Student: The target is a sulfurtransferase from Gammaproteobacteria, possibly just one domain, and the binder is a nanobody.

Target sequence: MGLLINGEEVLTDEYGYLIHSSDWHENIATVIAEEEAITLVKDHWHVIYLLRNFYQQYHKTPPIRILVNQLAVQIGSEKANSLYLNNLFPKGVLKQASKLAGLPRPARCM

Starting nanobody: QVQLQESGGGLVQAGGSLRLSCAASGRIFRLFILGWFRQAPGKEREFVATVYLSVDHYVYADFVKGRFTLSRDNAKNMVYLQMNSLKPEDTAVYYCGAFAFDADRSGFSFRIYWGQGTQVTVSS

Predicted complex (target, then binder):
């Protein structure tokens, strides 16, 4: 399975998650977002980089409450909440955000 | 168990520049995000600039508009905020802030560490 980036194939699993997270770059996220019917805005990128930052150190995805707390640093507590995250990622916050961030498929979203 | 020491604040005229420094010490290997925040009298503390340490990703508040640059020296465990084109509205106490996770059997604990702050005063 794969994504086409400038005519080159990047390997994914059958659900569209990168096989090698080290292949990730922003253009890959943009292609995945088109497939997920998401128009990427600034706050999507905040979440993508928060997940990659956390995964690089801990090899896990954070609980949603931690993600909310971290997003609030950037956009304020009034805006950063579970509802807003669900609006950004309508098919599942960790499911879609992990895919966009080039991280492994979350086990609980299978 | 993380200590943060700020320096570099002071009095400057509008249009001037200052460079703030923050030295991090202690259990710094757990740091996740490091950066600068500010608090003006009668206002809540607000985000200025941060770096996501594991991915080297820099984020700035909208009001910065290219006037401030965050940088770091990993060998010295330092972050710097170069502040140019300062305005009276930038007058505040500037705090270095550090964020860490402490993973345990039951979940994650999120910890926030603050420095003592350094005063920046911009006169018109």
């Amino acid at each position: 399975m794969g994504l086409l980036i400038n005519g080159e194939e990047v390997l994914t699993d059958e659900y569209g998650y990168l096989i090698h997270s080290s292949d990730w770059h922003e253009n890959i996220a943009t292609v995945i977002a088109e497939e997920e019917a998401i128009t990427l805005v600034k706050d999507h990128w905040h979440v993508i980089y928060l997940l990659r930052n956390f995964y690089q150190q801990y090899h896990k995805t954070p609980p949603i409450r931690i993600l909310v707390n971290q997003l609030a640093v950037q956009i304020g507590s009034e805006k950063a909440n579970s509802l807003y995250l669900n609006n950004l990622f309508p098919k599942g916050v960790l499911k879609q955000a992990s895919k966009l961030a080039g991280l492994p498929r979350p086990a609980r979203c299978m | 168990q993380v200590q943060l020491q700020e320096s570099g604040g002071g009095l400057v005229q509008a249009g001037g520049s200052l460079r703030l420094s923050c030295a991090a010490s202690g259990r710094i290997f757990r740091l996740f995000i490091l950066g600068w925040f500010r608090q003006a009298p009668g206002k809540e503390r607000e985000f200025v600039a941060t770096v996501y340490l594991s991915v080297d990703h820099y984020v700035y508040a909208d009001f910065v508009k290219g006037r401030f640059t965050l940088s770091r020296d990993n060998a010295k465990n330092m972050v710097y905020l170069q502040m140019n084109s300062l305005k009276p509205e930038d007058t505040a106490v500037y705090y270095c802030g550090a964020f860490a996770f402490d993973a345990d059997r039951s979940g994650f604990s999120f910890r926030i560490y603050w420095g003592q702050g350094t005063q920046v005063t911009v006169s018109s």

Where do they meet?

Tutor: On a mostly helical surface that mixes aromatic and aliphatic side chains with polar ones. All structures here are computed, and every effect on binding is a prediction, not a measurement. Numbering runs sequentially along each chain, with no antibody scheme. Swaps are in the binder, and the partners they touch are the target's.

Student: The first trial takes serine 54 to lysine and phenylalanine 99 to tryptophan. Ser54 in CDR2 touches Asn53 and Gln56, and Phe99 in CDR3 rests on Val73. What happens?

Tutor: The calculation disfavors it. Lysine adds contact with Gln57 and tryptophan still meets Val73, so the contacts don't explain the setback.

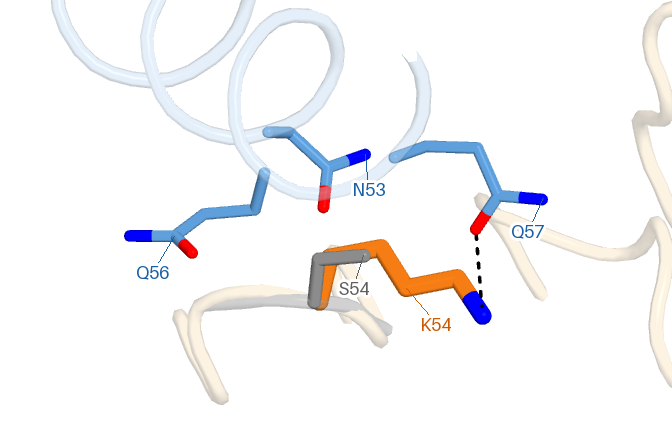
Serine 54 to lysine near Asn53, Gln56 and Gln57, with the old side chain gray, the new orange and target residues blue. Each close-up shows one of several predicted models, with close polar atoms joined by dashes; the discussion ignores those that don't recur across predictions.

Student: What about phenylalanine 29 to methionine and phenylalanine 108 to tyrosine? In CDR1, Phe29's backbone hydrogen-bonds to Gln57; in CDR3, Phe108 lies against Phe54, Lys60 and Pro63.

Tutor: The calculation is indifferent. The backbone bond survives, and tyrosine reaches Ile66 and bonds to Lys60 without net benefit.

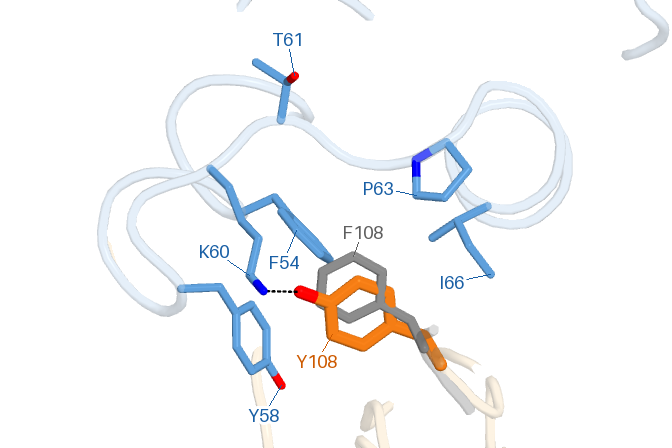
Phenylalanine 108 to tyrosine, near Phe54, Lys60, Pro63 and Ile66.

Student: And phenylalanine 101 to isoleucine with phenylalanine 108 to histidine? Phe101 touches Phe54, Tyr58 and Ile66, beside Phe108's patch.

Tutor: Neither favored nor disfavored. Isoleucine keeps only Tyr58 and histidine has no lasting partner, but new CDR1 contacts with Gln57 may compensate.

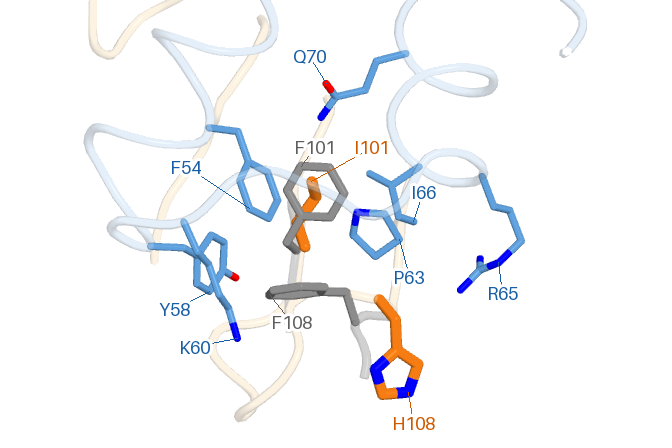
Phenylalanine 101 to isoleucine and phenylalanine 108 to histidine, near Phe54, Tyr58 and Pro63.

Student: Next come tyrosine 52 to phenylalanine and phenylalanine 101 to tyrosine. Tyr52 sits against Tyr49, Leu50 and Asn53, and Phe101 by Phe54 and Tyr58.

Tutor: Strongly disfavored, with no reliable placement of the binder. One hydroxyl goes and another arrives, and either could be responsible.

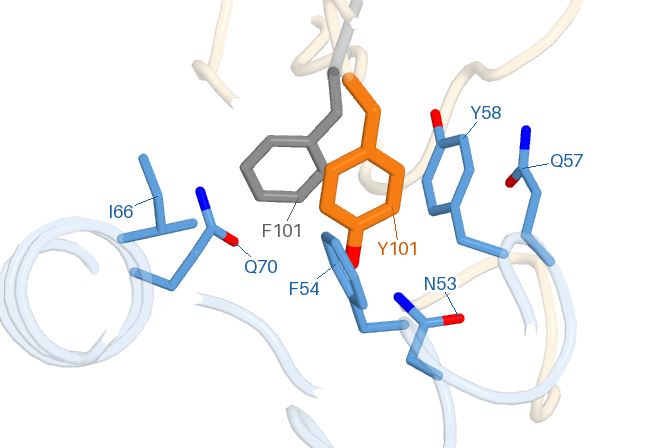
Phenylalanine 101 to tyrosine, laid onto the earlier pose near Phe54, Tyr58 and Gln70.

Student: How about phenylalanine 29 to valine and phenylalanine 32 to tyrosine? Phe29 bonds to Gln57, while Phe32 touches Asn53, Phe54 and Gln70.

Tutor: The calculation heavily disfavors this, leaving the docking uncertain. Tyrosine might crowd the interface, or branched valine might distort CDR1.

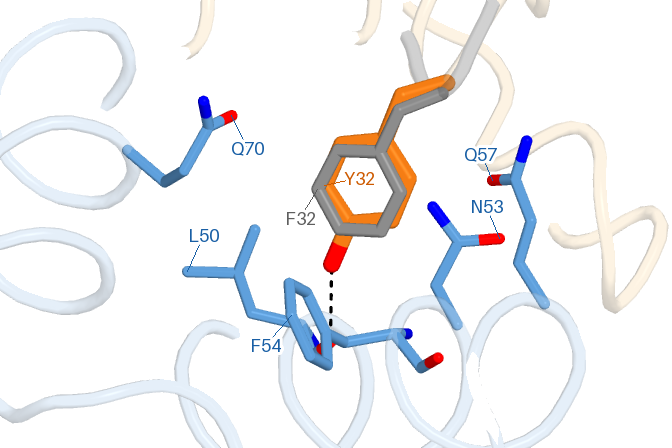
Phenylalanine 32 to tyrosine, near Asn53, Phe54 and Gln70.

Student: Then arginine 30 to serine and phenylalanine 110 to tyrosine? Arg30 grazes Gln57 and Tyr58, and Phe110 leans on Gln70.

Tutor: Essentially no change. Serine's backbone bonds to Tyr58, and tyrosine meets Ile66 and bonds to Gln70. Such bonds may merely replace bonds to water.

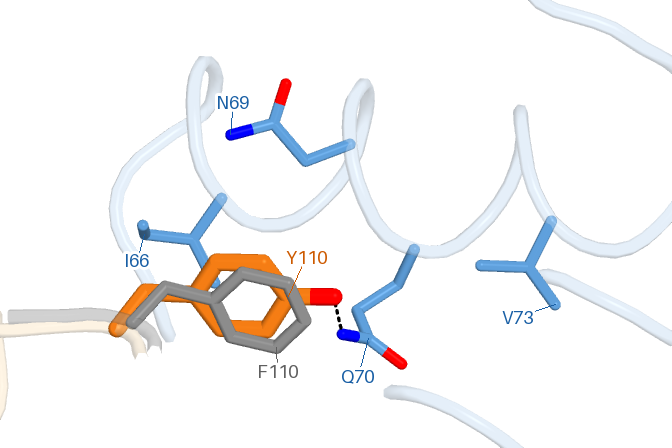
Phenylalanine 110 to tyrosine, near Ile66 and Gln70.

Student: What of histidine 57 to asparagine and phenylalanine 99 to leucine? They touch Tyr49 and Val73, respectively.

Tutor: That pair is sharply disfavored. Both contacts persist, asparagine bonds to Glu26 and leucine reaches Gln70. However, the binder gains contacts with His46 and loses a backbone bond to Tyr58, suggesting a less suitable seating.

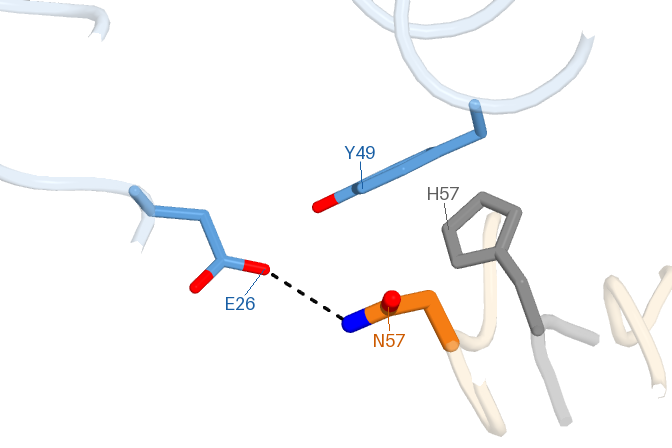
Histidine 57 to asparagine, near Glu26 and Tyr49.

Student: Now alanine 103 to phenylalanine and phenylalanine 108 to isoleucine. Ala103 has no regular partner, while Phe108 covers Phe54, Lys60 and Pro63.

Tutor: The calculation favors this, and it becomes the running best. The new ring lies on Phe54, Tyr58 and Lys60, while isoleucine meets Pro63 and Ile66 and bonds through its backbone to Arg65. Together they probably cover this hydrophobic patch better.

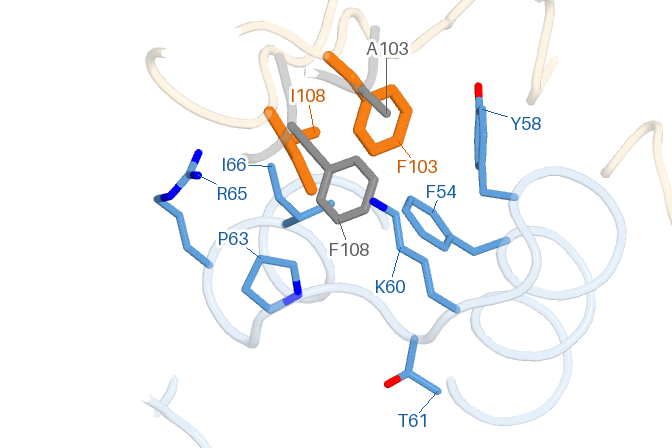
Alanine 103 to phenylalanine and phenylalanine 108 to isoleucine, near Phe54, Tyr58, Pro63 and Arg65.

Student: On that design, serine 54 to aspartate and phenylalanine 101 to tyrosine? Ser54 bonds to Asn53 and Gln57, and Phe101 touches Phe54, Tyr58, Ile66 and Gln70.

Tutor: Disfavored by a wide margin. Aspartate loses the Gln57 bond, and tyrosine bonds to Gln70 but leaves Ile66. Burying a charge or a hydroxyl could be costly.

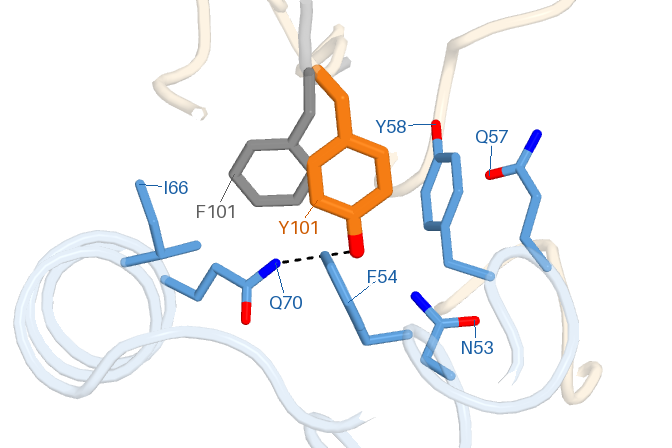
Phenylalanine 101 to tyrosine, near Phe54, Ile66 and Gln70.

Student: And phenylalanine 103 to leucine with phenylalanine 110 to tyrosine? Phe103 spans Phe54, Tyr58 and Lys60; Phe110 now meets Asn69 and Val73.

Tutor: This is disfavored. Leucine retains only Tyr58, and tyrosine trades Val73 for Gln70, so reduced hydrophobic contact may be the cause.

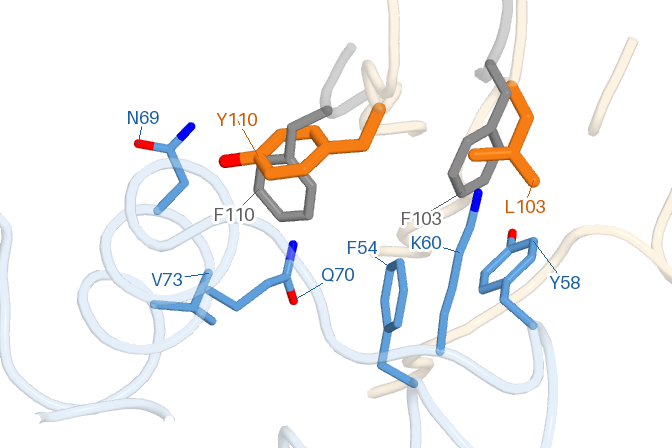
Phenylalanine 103 to leucine and phenylalanine 110 to tyrosine, near Tyr58, Gln70 and Val73.

Student: What about valine 55 to proline and phenylalanine 99 to tyrosine? Val55 touches Arg52 and bonds through its backbone to Asn53; Phe99 meets Val73.

Tutor: The calculation strongly disfavors them and finds no dependable arrangement. Proline lacks a backbone NH and could reshape CDR2, though tyrosine may contribute.

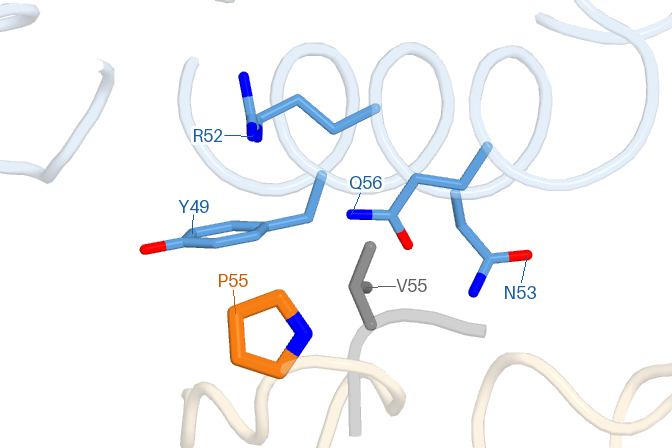
Valine 55 to proline, near Arg52 and Asn53.

Student: Suppose we take serine 54 to leucine and valine 55 to arginine? Both bond to Asn53, with Gln57 and Arg52 alongside.

Tutor: Heavily disfavored, and the binder's position is unresolved. Leucine cannot make serine's side-chain bond, and arginine may be repelled by Arg52.

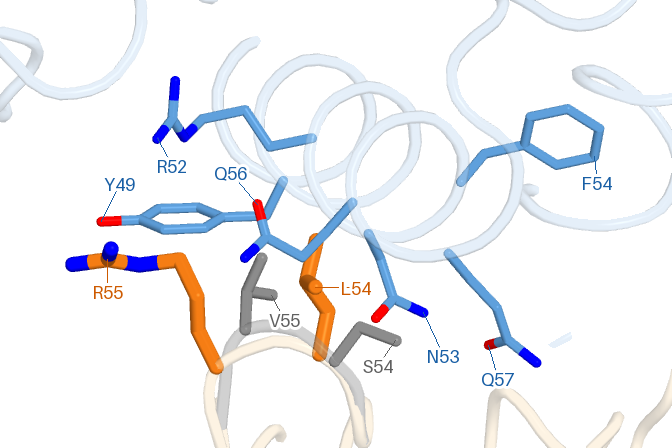
Serine 54 to leucine and valine 55 to arginine, laid onto the earlier pose near Arg52, Asn53 and Gln57.

Student: Then tyrosine 52 to leucine and phenylalanine 101 to methionine? Tyr52 spans Tyr49, Leu50, Asn53 and Gln74; Phe101 spans Phe54, Tyr58, Ile66 and Gln70.

Tutor: The calculation disfavors this severely, giving no trustworthy complex. Losing two broad rings may remove too much support.

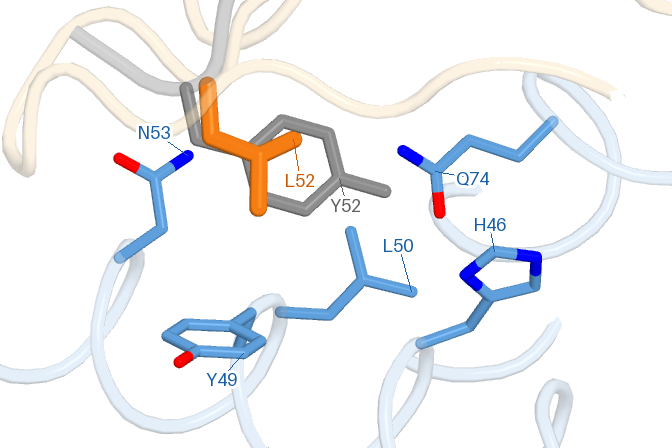
Tyrosine 52 to leucine, near Tyr49, Leu50 and Asn53.

Student: How do phenylalanine 32 to asparagine and phenylalanine 103 to glycine fare? Both rings touch Phe54 and Tyr58, and Phe32 also meets Asn53 and Gln70.

Tutor: About level with the running best. Glycine makes no stable contact, but asparagine bonds to Asn53, Gln57 and Gln70, perhaps offsetting the lost packing.

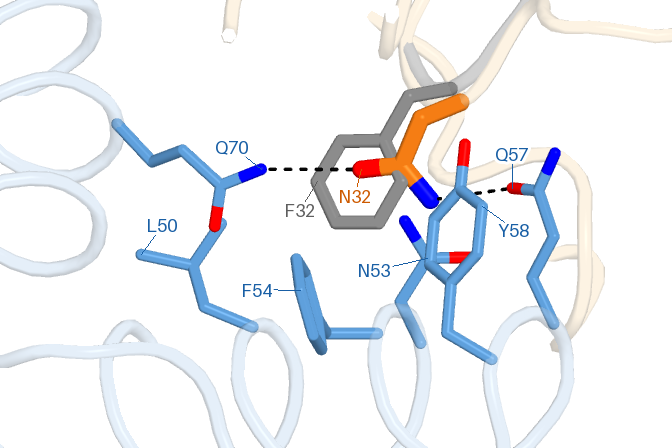
Phenylalanine 32 to asparagine, near Asn53, Gln57 and Gln70.

Student: And phenylalanine 32 to alanine with serine 54 to asparagine? Both backbones bond to Asn53; Phe32's ring reaches Phe54, Tyr58 and Gln70, and Ser54 bonds to Gln57.

Tutor: Favored by the calculation, so both swaps join the running best. Alanine keeps just its backbone bond, while asparagine keeps serine's bonds and adds one to Asn53's backbone. The binder's Ile33 also reaches Val73. Less bulk and an extra bond may allow a closer fit, though their shares can't be separated.

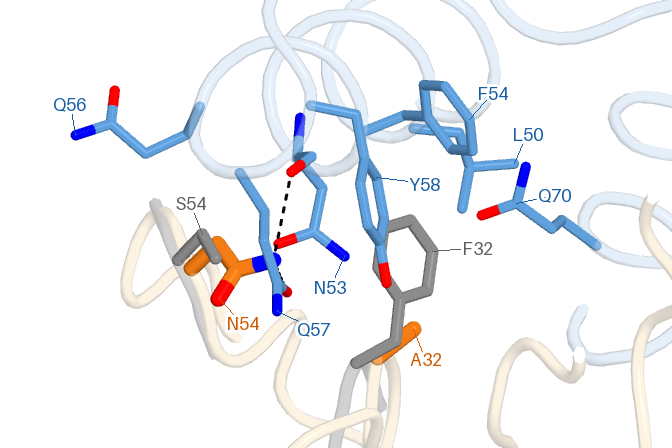
Phenylalanine 32 to alanine and serine 54 to asparagine, near Asn53, Gln56 and Gln57.

Student: From there, tyrosine 52 to isoleucine and histidine 57 to tyrosine? Both touch Tyr49, and Tyr52 extends to Leu50, Asn53 and Gln74.

Tutor: Strongly disfavored. Isoleucine misses Gln74, and the new tyrosine adds Trp45 and His46. Backbone bonds to Asn53 and Gln57 disappear, suggesting the loops have shifted.

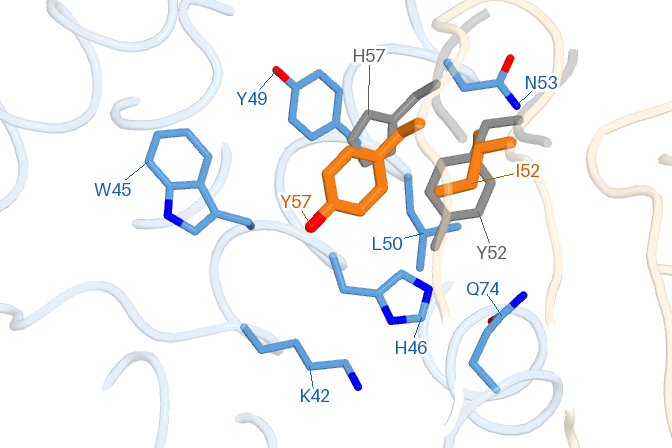
Tyrosine 52 to isoleucine and histidine 57 to tyrosine, near Trp45, His46, Tyr49 and Gln74.

Student: What about threonine 50 to tyrosine and phenylalanine 110 to glutamine? Thr50 bonds to Gln74, and Phe110 covers Asn69, Gln70 and Val73.

Tutor: The calculation disfavors it greatly. Tyrosine still bonds to Gln74, but glutamine offers only a bond to Gln70, and the binder's Ile33 leaves Val73. Uncovering that valine may be costly, as may the added bulk.

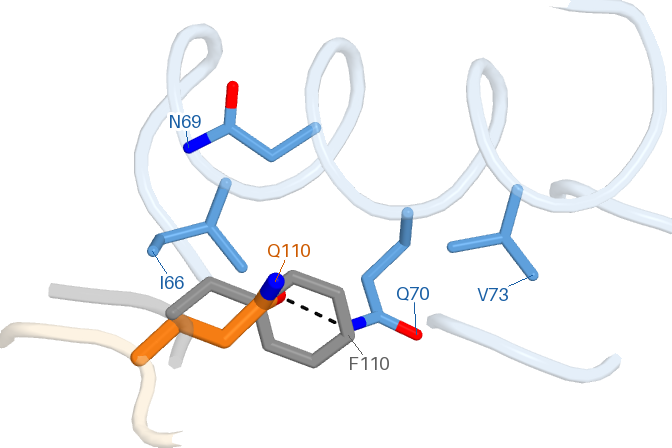
Phenylalanine 110 to glutamine, near Asn69, Gln70 and Val73.

Student: And phenylalanine 103 to tyrosine with phenylalanine 110 to tyrosine? Phe103 now touches only Tyr58, while Phe110 covers Asn69, Gln70 and Val73.

Tutor: It is disfavored. The binder's Tyr103 gains a bond to Lys60, but its Tyr110 and Ile33 lose Val73, which may outweigh that gain.

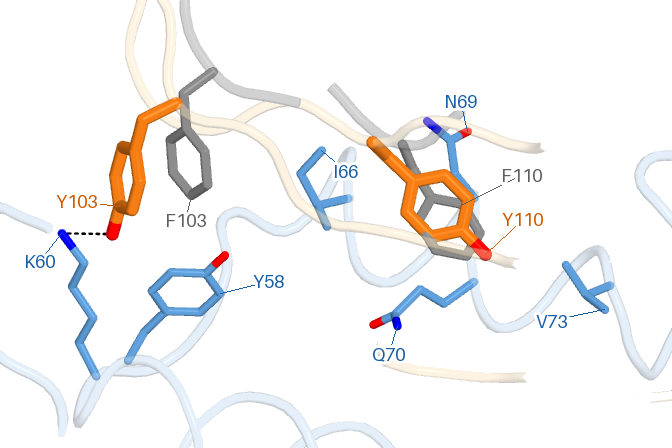
Phenylalanine 103 to tyrosine and phenylalanine 110 to tyrosine, near Tyr58, Lys60 and Val73.

Student: Then tyrosine 52 to histidine and isoleucine 108 to tyrosine? Tyr52 stretches from Tyr49 to Gln74, and Ile108 touches Phe54, Pro63, Arg65 and Ile66.

Tutor: Sharply disfavored by the calculation. Histidine bonds to Gln74 and tyrosine adds Tyr58, yet backbone bonds from the binder's Phe29 and Val55 vanish. Tyrosine at 108 was tolerated earlier, which casts suspicion on histidine, although the surroundings have changed.

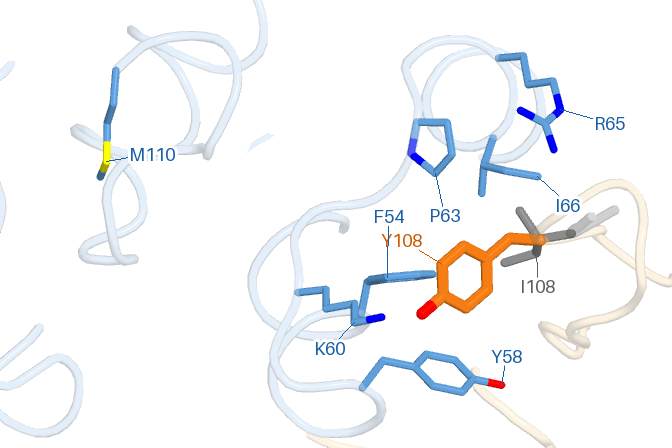
Isoleucine 108 to tyrosine, near Phe54, Tyr58, Pro63 and Ile66.

Student: Which design is best overall?

Tutor: The one carrying Ala32, Asn54, Phe103 and Ile108. The calculation strongly favors it over the start and models its interface confidently.

Final nanobody: QVQLQESGGGLVQAGGSLRLSCAASGRIFRLAILGWFRQAPGKEREFVATVYLNVDHYVYADFVKGRFTLSRDNAKNMVYLQMNSLKPEDTAVYYCGAFAFDFDRSGISFRIYWGQGTQVTVSS

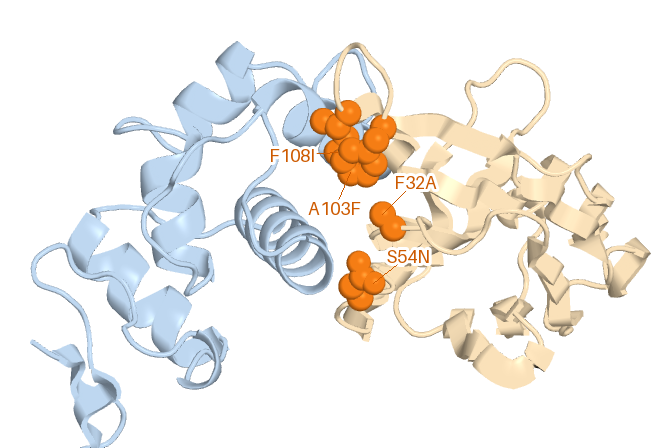
The final complex, with the target pale blue, the binder pale orange and side chains that differ from the start as orange spheres.

Student: So what does this target want from a binder?

Tutor: The predictions favor hydrophobic cover around a polar center. The binder's Phe101, Phe103 and Ile108 cover the target's Phe54, Tyr58, Pro63 and Ile66, while its Ile33, Phe37, Phe99 and Phe110 gather on the target's Val73. Binder positions 32, 54 and 55 hydrogen-bond through their backbones to the target's Asn53, with a small residue at 32 and a neutral amide at 54 favored together. The binder's Tyr52 looks worth keeping, since every trial replacing it is strongly disfavored.

The predictions argue against charged or bulky residues at binder positions 54 and 55, proline at 55, tyrosine at 101, replacing Phe99, and trading contact with the target's Val73 for polar bonds. Every trial pairs two swaps, so each single-position preference remains an inference.